# Side-chain swaps in a nanobody modelled against an SCP-2 family protein

The target was an SCP-2 sterol transfer family protein from Actinomycetes.

Target sequence: MRSFTPEWAQAARAAVDAGPTRDGKLPSYWNWIDRARAGYTAVWALGVRESGVYLVLTWKDGTCAAAELTSDPSAADYVLVASQATWDELRAGADPGRVVMYRQLRLERGDVLTFFRVIYFFIESLATLSRLET

Starting nanobody, numbered sequentially along the chain: QVQLVESGGGLVQAGGSLRLSCGASGTTFSKYALGWYRQASGKQRELVASISKKGFANYADSVKGRFTISRDNAKNTVYLQMNSLKPEDTAVYYCKASRIEDGESQEYWGQGTQVTVSS

All structures and outcomes reported here were computed, and no affinity was measured.

## 1. A57P

Where A57P was made, the binder's predicted affinity slipped. A57, in CDR2, had no stable contact with the target, and the proline variant could not be placed reliably. Proline restricts the backbone and may have disturbed the neighbouring binder residues F56 and N58, both of which lay against target R109. The starting sequence remained the working design.

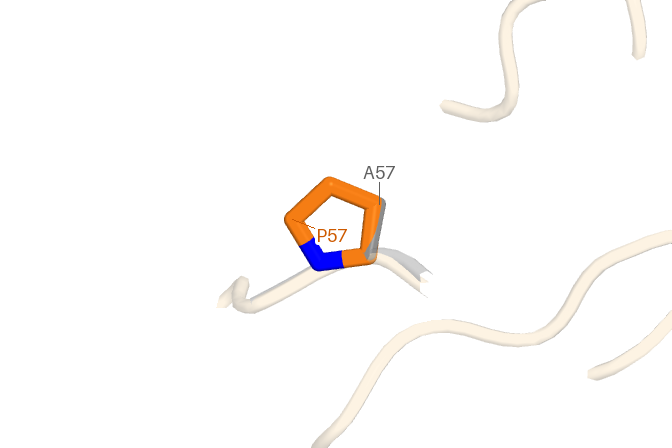
The A57P swap, with no target residue near enough to draw; close-ups show the old side chain in gray, the new in orange and target residues in blue. These views use one predicted model apiece and draw its polar contacts as dashes; the discussion ignores those that don't recur across predictions.

## 2. F56Y/S105G

For F56Y/S105G, weaker binding to the target was computed. The ring of F56 had rested on target R109, while S105 in CDR3 had formed a hydrogen bond with target E68. Tyrosine keeps the ring and adds a hydroxyl, whereas glycine removes the side chain altogether. The variant had no dependable binding geometry, and this trial alone could not separate the two swaps. The pair was dropped.

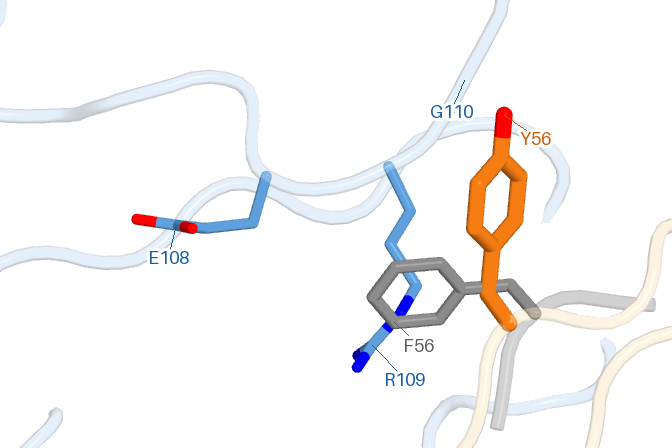
The F56Y swap beside target E108, R109 and G110.

## 3. S50T/S52K

The S50T/S52K variant was set against the working design, and its modelled binding was found to be inferior. Both CDR2 serines had faced a target loop, S50 hydrogen-bonding to D72 and S52 lying against S74. No trustworthy complex emerged after the swaps. An added methyl group or a long, charged lysine could have crowded this close approach, though neither was tested alone. Both serines were retained.

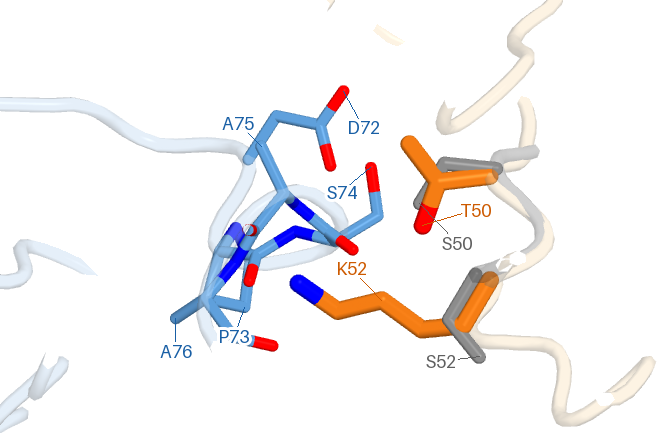
The S50T and S52K swaps beside the target loop from D72 to A76.

## 4. S105G

Predicted binding after S105G was worse than that of the working design. Glycine cannot reproduce the serine's side-chain hydrogen bond to target E68, and it also makes a loop more flexible. Either effect could explain why the model no longer settled on a placement. S105 stayed, and since this swap was harmful alone, it could have accounted for the result of trial 2.

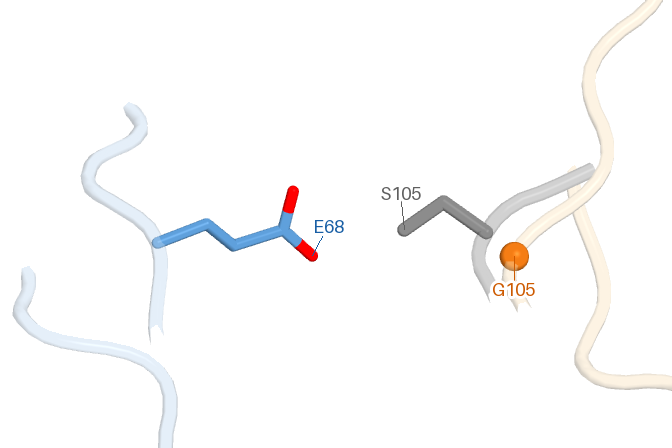
The S105G swap beside target E68.

## 5. F56Y/N58L

As a result of F56Y/N58L, a great deal of predicted affinity was gained. F56 had contacted only target R109, whereas Y56 extended over R109 and the following loop residues, G110 and D111. N58 had touched and hydrogen-bonded to R109. L58 gave up that bond and lay against both E108 and R109. Although these target residues are charged, their side chains have hydrocarbon stems, which plausibly suited leucine.

The binder also shifted on the target. Its framework residue Y37, already hydrogen-bonded to target D72, pressed closer to that residue and gained a hydrogen bond to S74, which binder S50 now touched too. Binder A33 drew back from target S74 and A75, and L47 from D72. Neither swap was tested alone, so the credit belonged to the pair, which entered the working design.

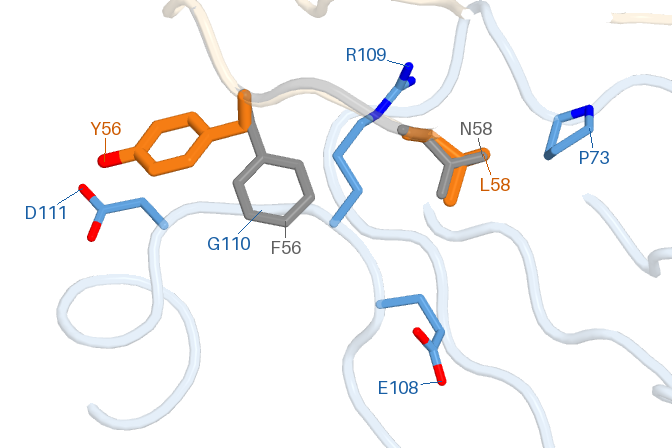
The F56Y and N58L swaps beside target P73 and E108 to D111.

## 6. Q106T

In terms of modelled binding, Q106T left the binder on par with the working design. Neither glutamine nor threonine at this CDR3 position made a lasting contact with the target, so exchanging one polar side chain for another presumably mattered little. The swap was not carried forward.

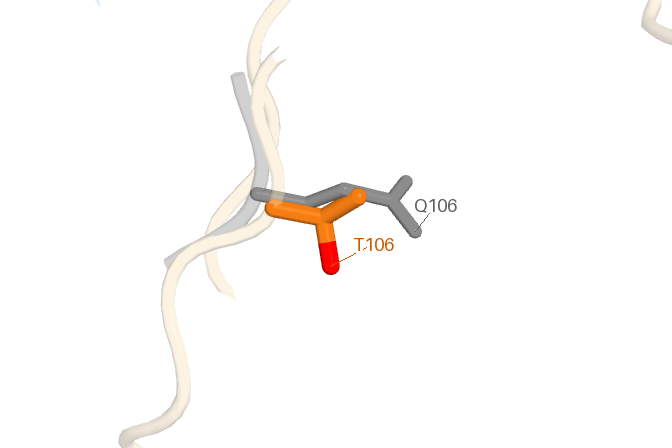
The Q106T swap, with no target residue close enough to be drawn.

## 7. I51P

Where I51P was made, predicted affinity fell steeply. I51 had only grazed target R109, yet the variant could not be positioned with any certainty. In nanobodies this residue usually points into the domain and supports CDR2. Losing a well-fitted isoleucine, along with a backbone NH, probably disrupted that support. I51 was kept.

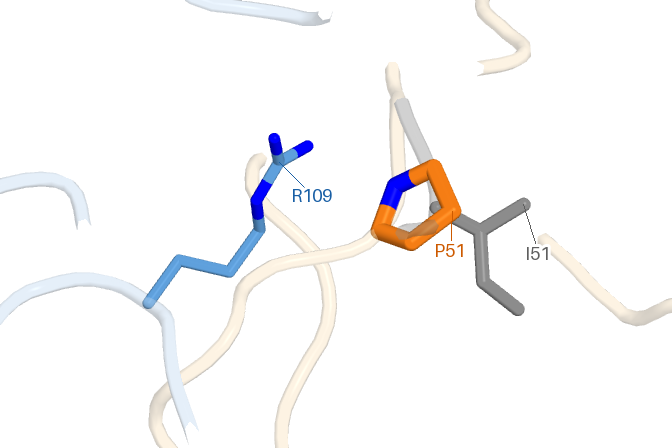
The I51P swap near target R109.

## 8. I100T

For I100T, much weaker binding was computed. I100 in CDR3 had nestled against target V43, on a strand, and A75, in a loop. Threonine is similarly branched but smaller and polar, and its variant yielded no reliable complex. The result suggested that this patch needed hydrophobic bulk, and isoleucine remained.

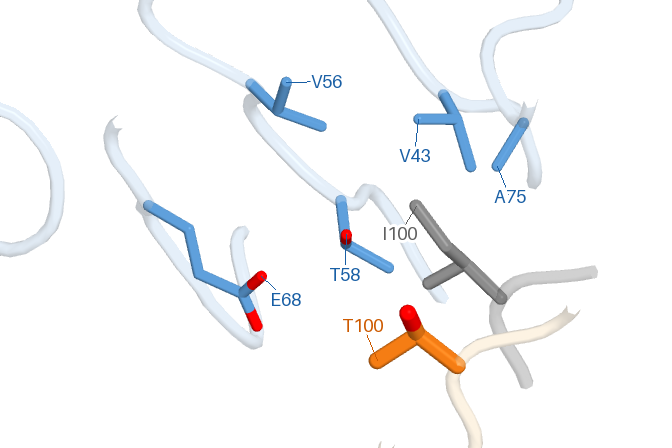
The I100T swap among target V43, V56, T58, E68 and A75.

## 9. A57Y/L58D

The A57Y/L58D variant was compared with the working design, and its predicted binding proved far inferior. Binder A57 had brushed target E108 and R109, and L58 had sat firmly against them. The variant's position on the target was uncertain. Aspartate would have replaced a nonpolar surface with a negative charge near E108, but the bulky tyrosine might equally have interfered. Both swaps were discarded.

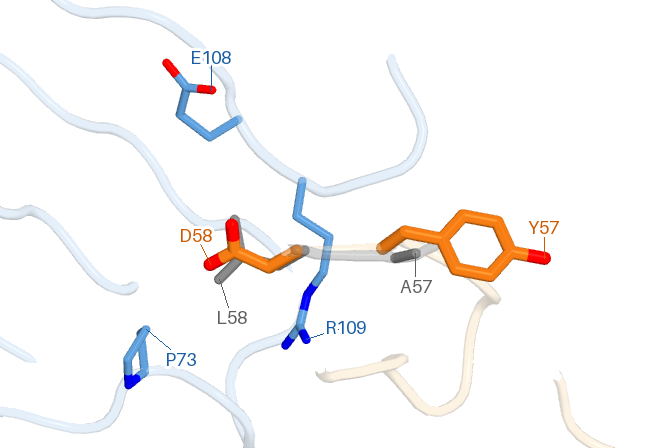
The A57Y and L58D swaps beside target P73, E108 and R109.

## 10. A57P

Predicted binding after A57P, now made between Y56 and L58, was better than that of the working design. Like the alanine, proline only skimmed target E108 and R109. The difference appeared next door, where binder Y56 exchanged its packing against R109 for a backbone hydrogen bond to it. Proline may have held CDR2 in a shape suited to the shifted binding geometry. The swap that had hurt in trial 1 was therefore adopted, its effect having depended on the surrounding sequence.

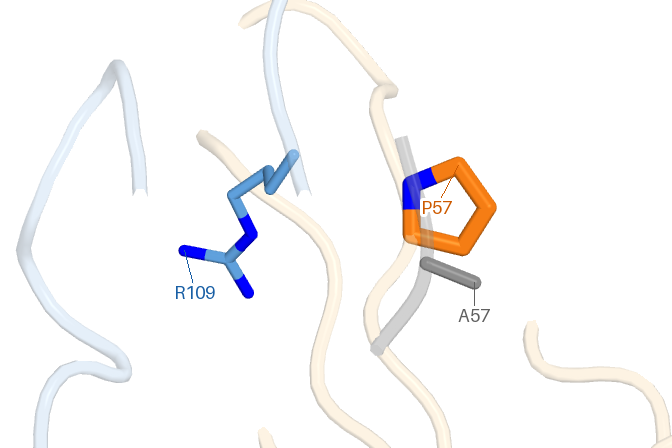
The A57P swap beside target R109.

## 11. I51Y/G103K

As a result of I51Y/G103K, much of the predicted affinity was lost. Binder I51 had been in marginal contact with target R109, and G103 in CDR3 with target T58 and A66. The model found no convincing arrangement for the variant. Tyrosine may have fitted poorly beneath CDR2, or lysine may have strained a turn that relied on glycine. The causes could not be separated, and neither swap was kept.

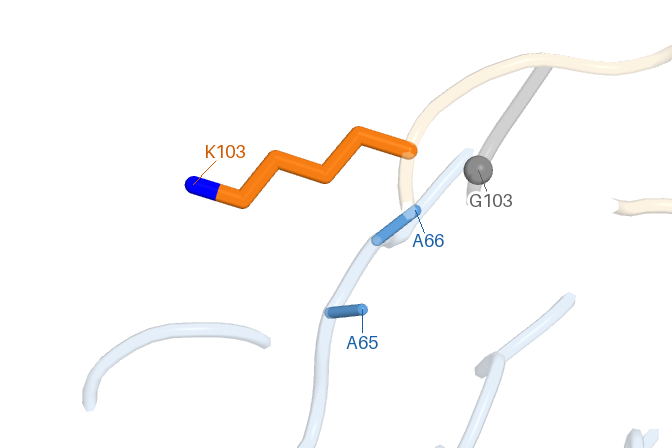
The G103K swap near target A65 and A66.

## 12. A33K/L58I

In terms of modelled binding, A33K/L58I made the binder far inferior to the working design. A33 in CDR1 had lightly touched target S74 and A75, probably leaving little room for lysine. Isoleucine preserves the hydrophobicity of L58 but branches nearer the backbone, which could have spoiled the fit against target E108 and R109. With no well-defined complex and two swaps at once, the cause stayed open. The working design was unchanged.

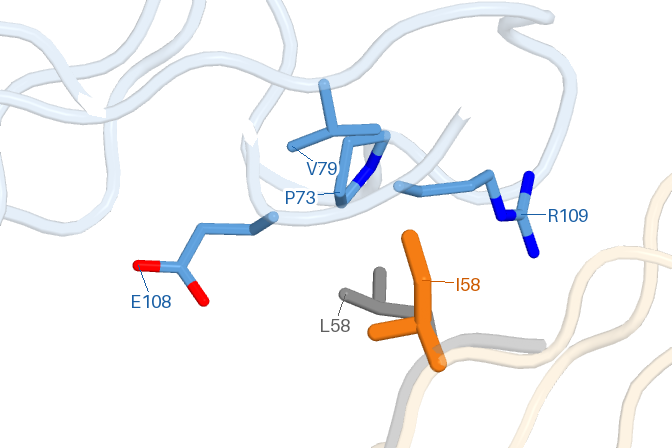
The L58I swap among target P73, V79, E108 and R109.

## 13. Y56G/E104I

Where Y56G/E104I was made, the binder's computed affinity declined. G56 preserved the backbone hydrogen bond to target R109 but lost the tyrosine's contact with G110 and D111. Position 104 in CDR3 made no persistent target contact as either glutamate or isoleucine. The missing ring was thus the likelier cause, although an indirect effect of E104I was not excluded. The pair was set aside.

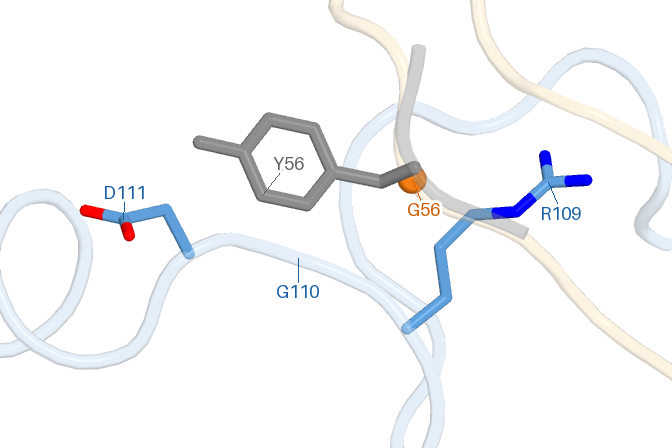
The Y56G swap beside target R109, G110 and D111.

## 14. S98A

For S98A, essentially unaltered binding was computed. S98 in CDR3 had sat at the fringe of target S74 and A75, and alanine kept only the faint contact with A75. Elsewhere, binder Y56 reverted from its backbone hydrogen bond with target R109 to packing against it. The serine hydroxyl appeared dispensable, but removing it offered no advantage, so S98 stayed.

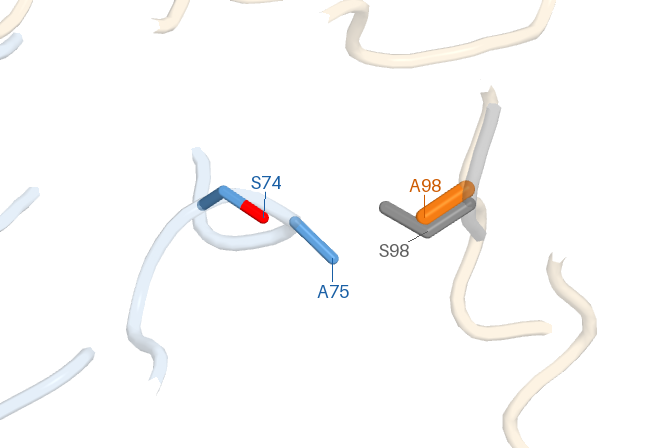
The S98A swap beside target S74 and A75.

## 15. L58W

The L58W variant was set against the working design, and its predicted binding was found to be far inferior. Leucine had fitted against target E108 and R109, with P73 and V79 nearby, whereas the tryptophan variant could not be reliably seated. The indole was probably too large for this space, implying that shape mattered as well as hydrophobicity. L58 was retained.

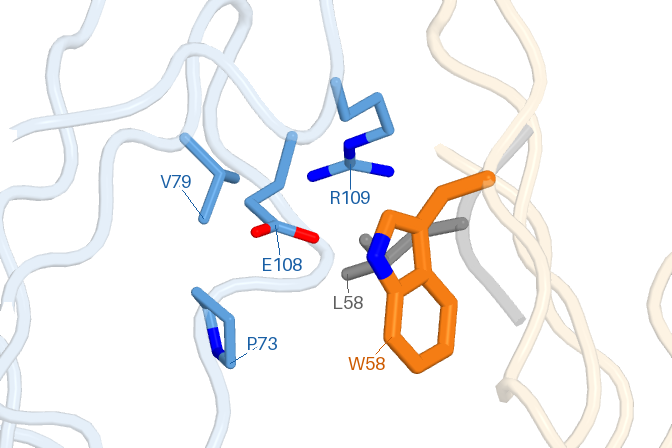
The L58W swap among target P73, V79, E108 and R109.

## 16. L34M/K54G

Modelled binding after L34M/K54G was better than that of the working design. Neither position 34 in CDR1 nor position 54 in CDR2 contacted the target steadily, before or after. However, binder Y56 gained a hydrogen bond to target D111. Methionine may have adjusted the nanobody's core, or glycine may have eased the CDR2 turn leading into Y56. Neither was isolated, and both joined the working design.

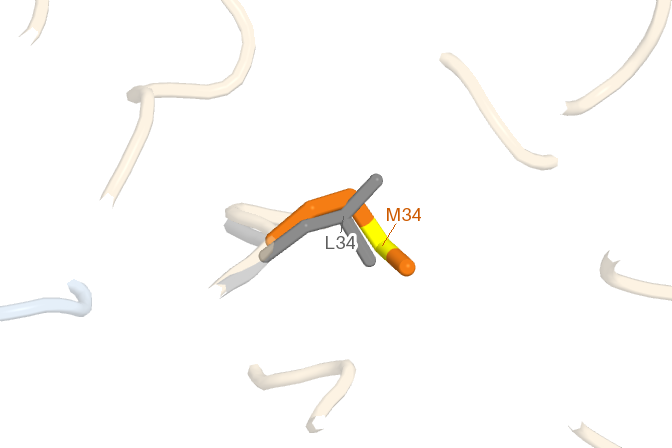
The L34M swap, with no target residue close enough to be drawn.

## 17. D102S

As a result of D102S, predicted affinity was neither gained nor lost to any clear degree. D102 in CDR3 had lain against target K60 and formed a salt bridge with it, while serine scarcely reached the lysine. The bridge apparently contributed little, as is common for charge pairs exposed to water. The working design kept D102.

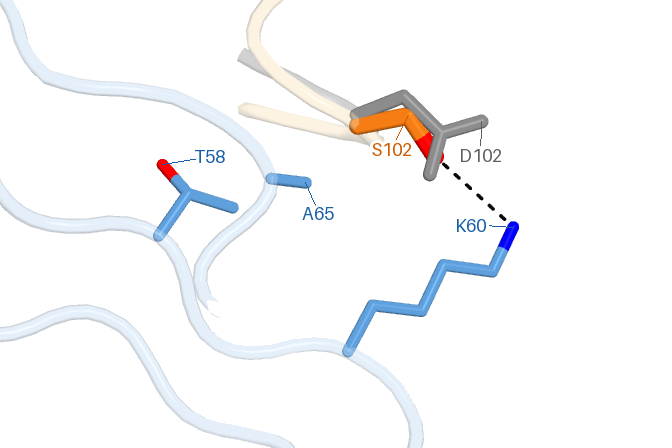
The D102S swap near target T58, K60 and A65.

## 18. Y56T

In terms of predicted binding, Y56T made the binder far inferior to the working design. Threonine kept the backbone hydrogen bond to target R109 and touched R109 and G110, but lost both the packing and the hydrogen bond at D111. Together with trial 13, this suggested that the tyrosine's reach across the loop mattered. The contacts did not fully explain why the fall was steeper than with the glycine-containing pair. Y56 was retained.

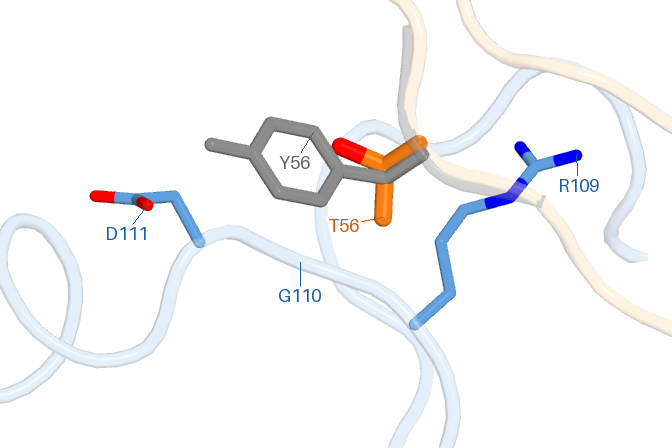
The Y56T swap beside target R109, G110 and D111.

## The final design and the target's preferences

The best design carried L34M/K54G/F56Y/A57P/N58L. It was predicted to bind far better than the starting nanobody, and its interface was modelled with confidence.

Final sequence: QVQLVESGGGLVQAGGSLRLSCGASGTTFSKYAMGWYRQASGKQRELVASISKGGYPLYADSVKGRFTISRDNAKNTVYLQMNSLKPEDTAVYYCKASRIEDGESQEYWGQGTQVTVSS

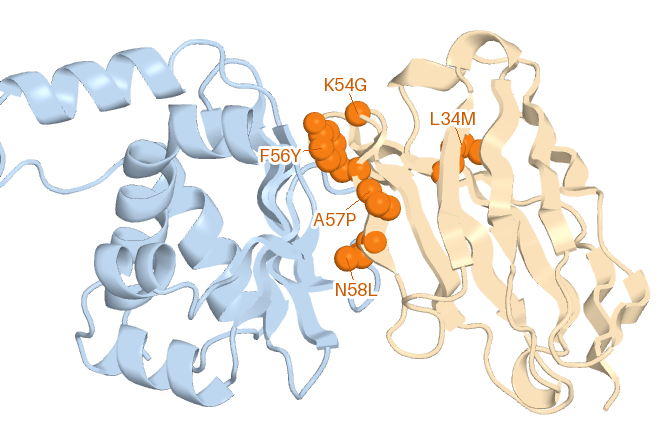
The final complex, with the target in pale blue, the binder in pale orange and the side chains that differ from the start as orange spheres.

The predictions favored a CDR2 fitted closely around target R109. In the final model, binder S50 hydrogen-bonded to that residue, S52 and L58 lay against it, and Y56 bonded to it through the backbone while reaching G110 and D111. The preferred side chains were tyrosine at 56 and a medium-sized, nonpolar leucine at 58. Proline between them helped only once that pair was present, and M34 and G54 were favored together, apparently through indirect effects.

Elsewhere, the models called for hydrophobic bulk at binder position 100, where isoleucine met target V43, T58 and A75. The target's D72 to D77 loop was held by a small A33 against A75, hydrogen bonds from Y37 to D72 and S74, and salt bridges from K96 to D72 and K53 to D77, although Y37, K53 and K96 were never varied. Binder positions 98, 102 and 106 tolerated the small replacements tried.

The predictions argued against a short side chain at binder position 56, tryptophan at 58, threonine at 100, proline at 51 and, in the starting design at least, glycine at 105. Lysine at 33, 52 or 103 and aspartate or isoleucine at 58 fared poorly only in paired swaps, so the case against each was less certain.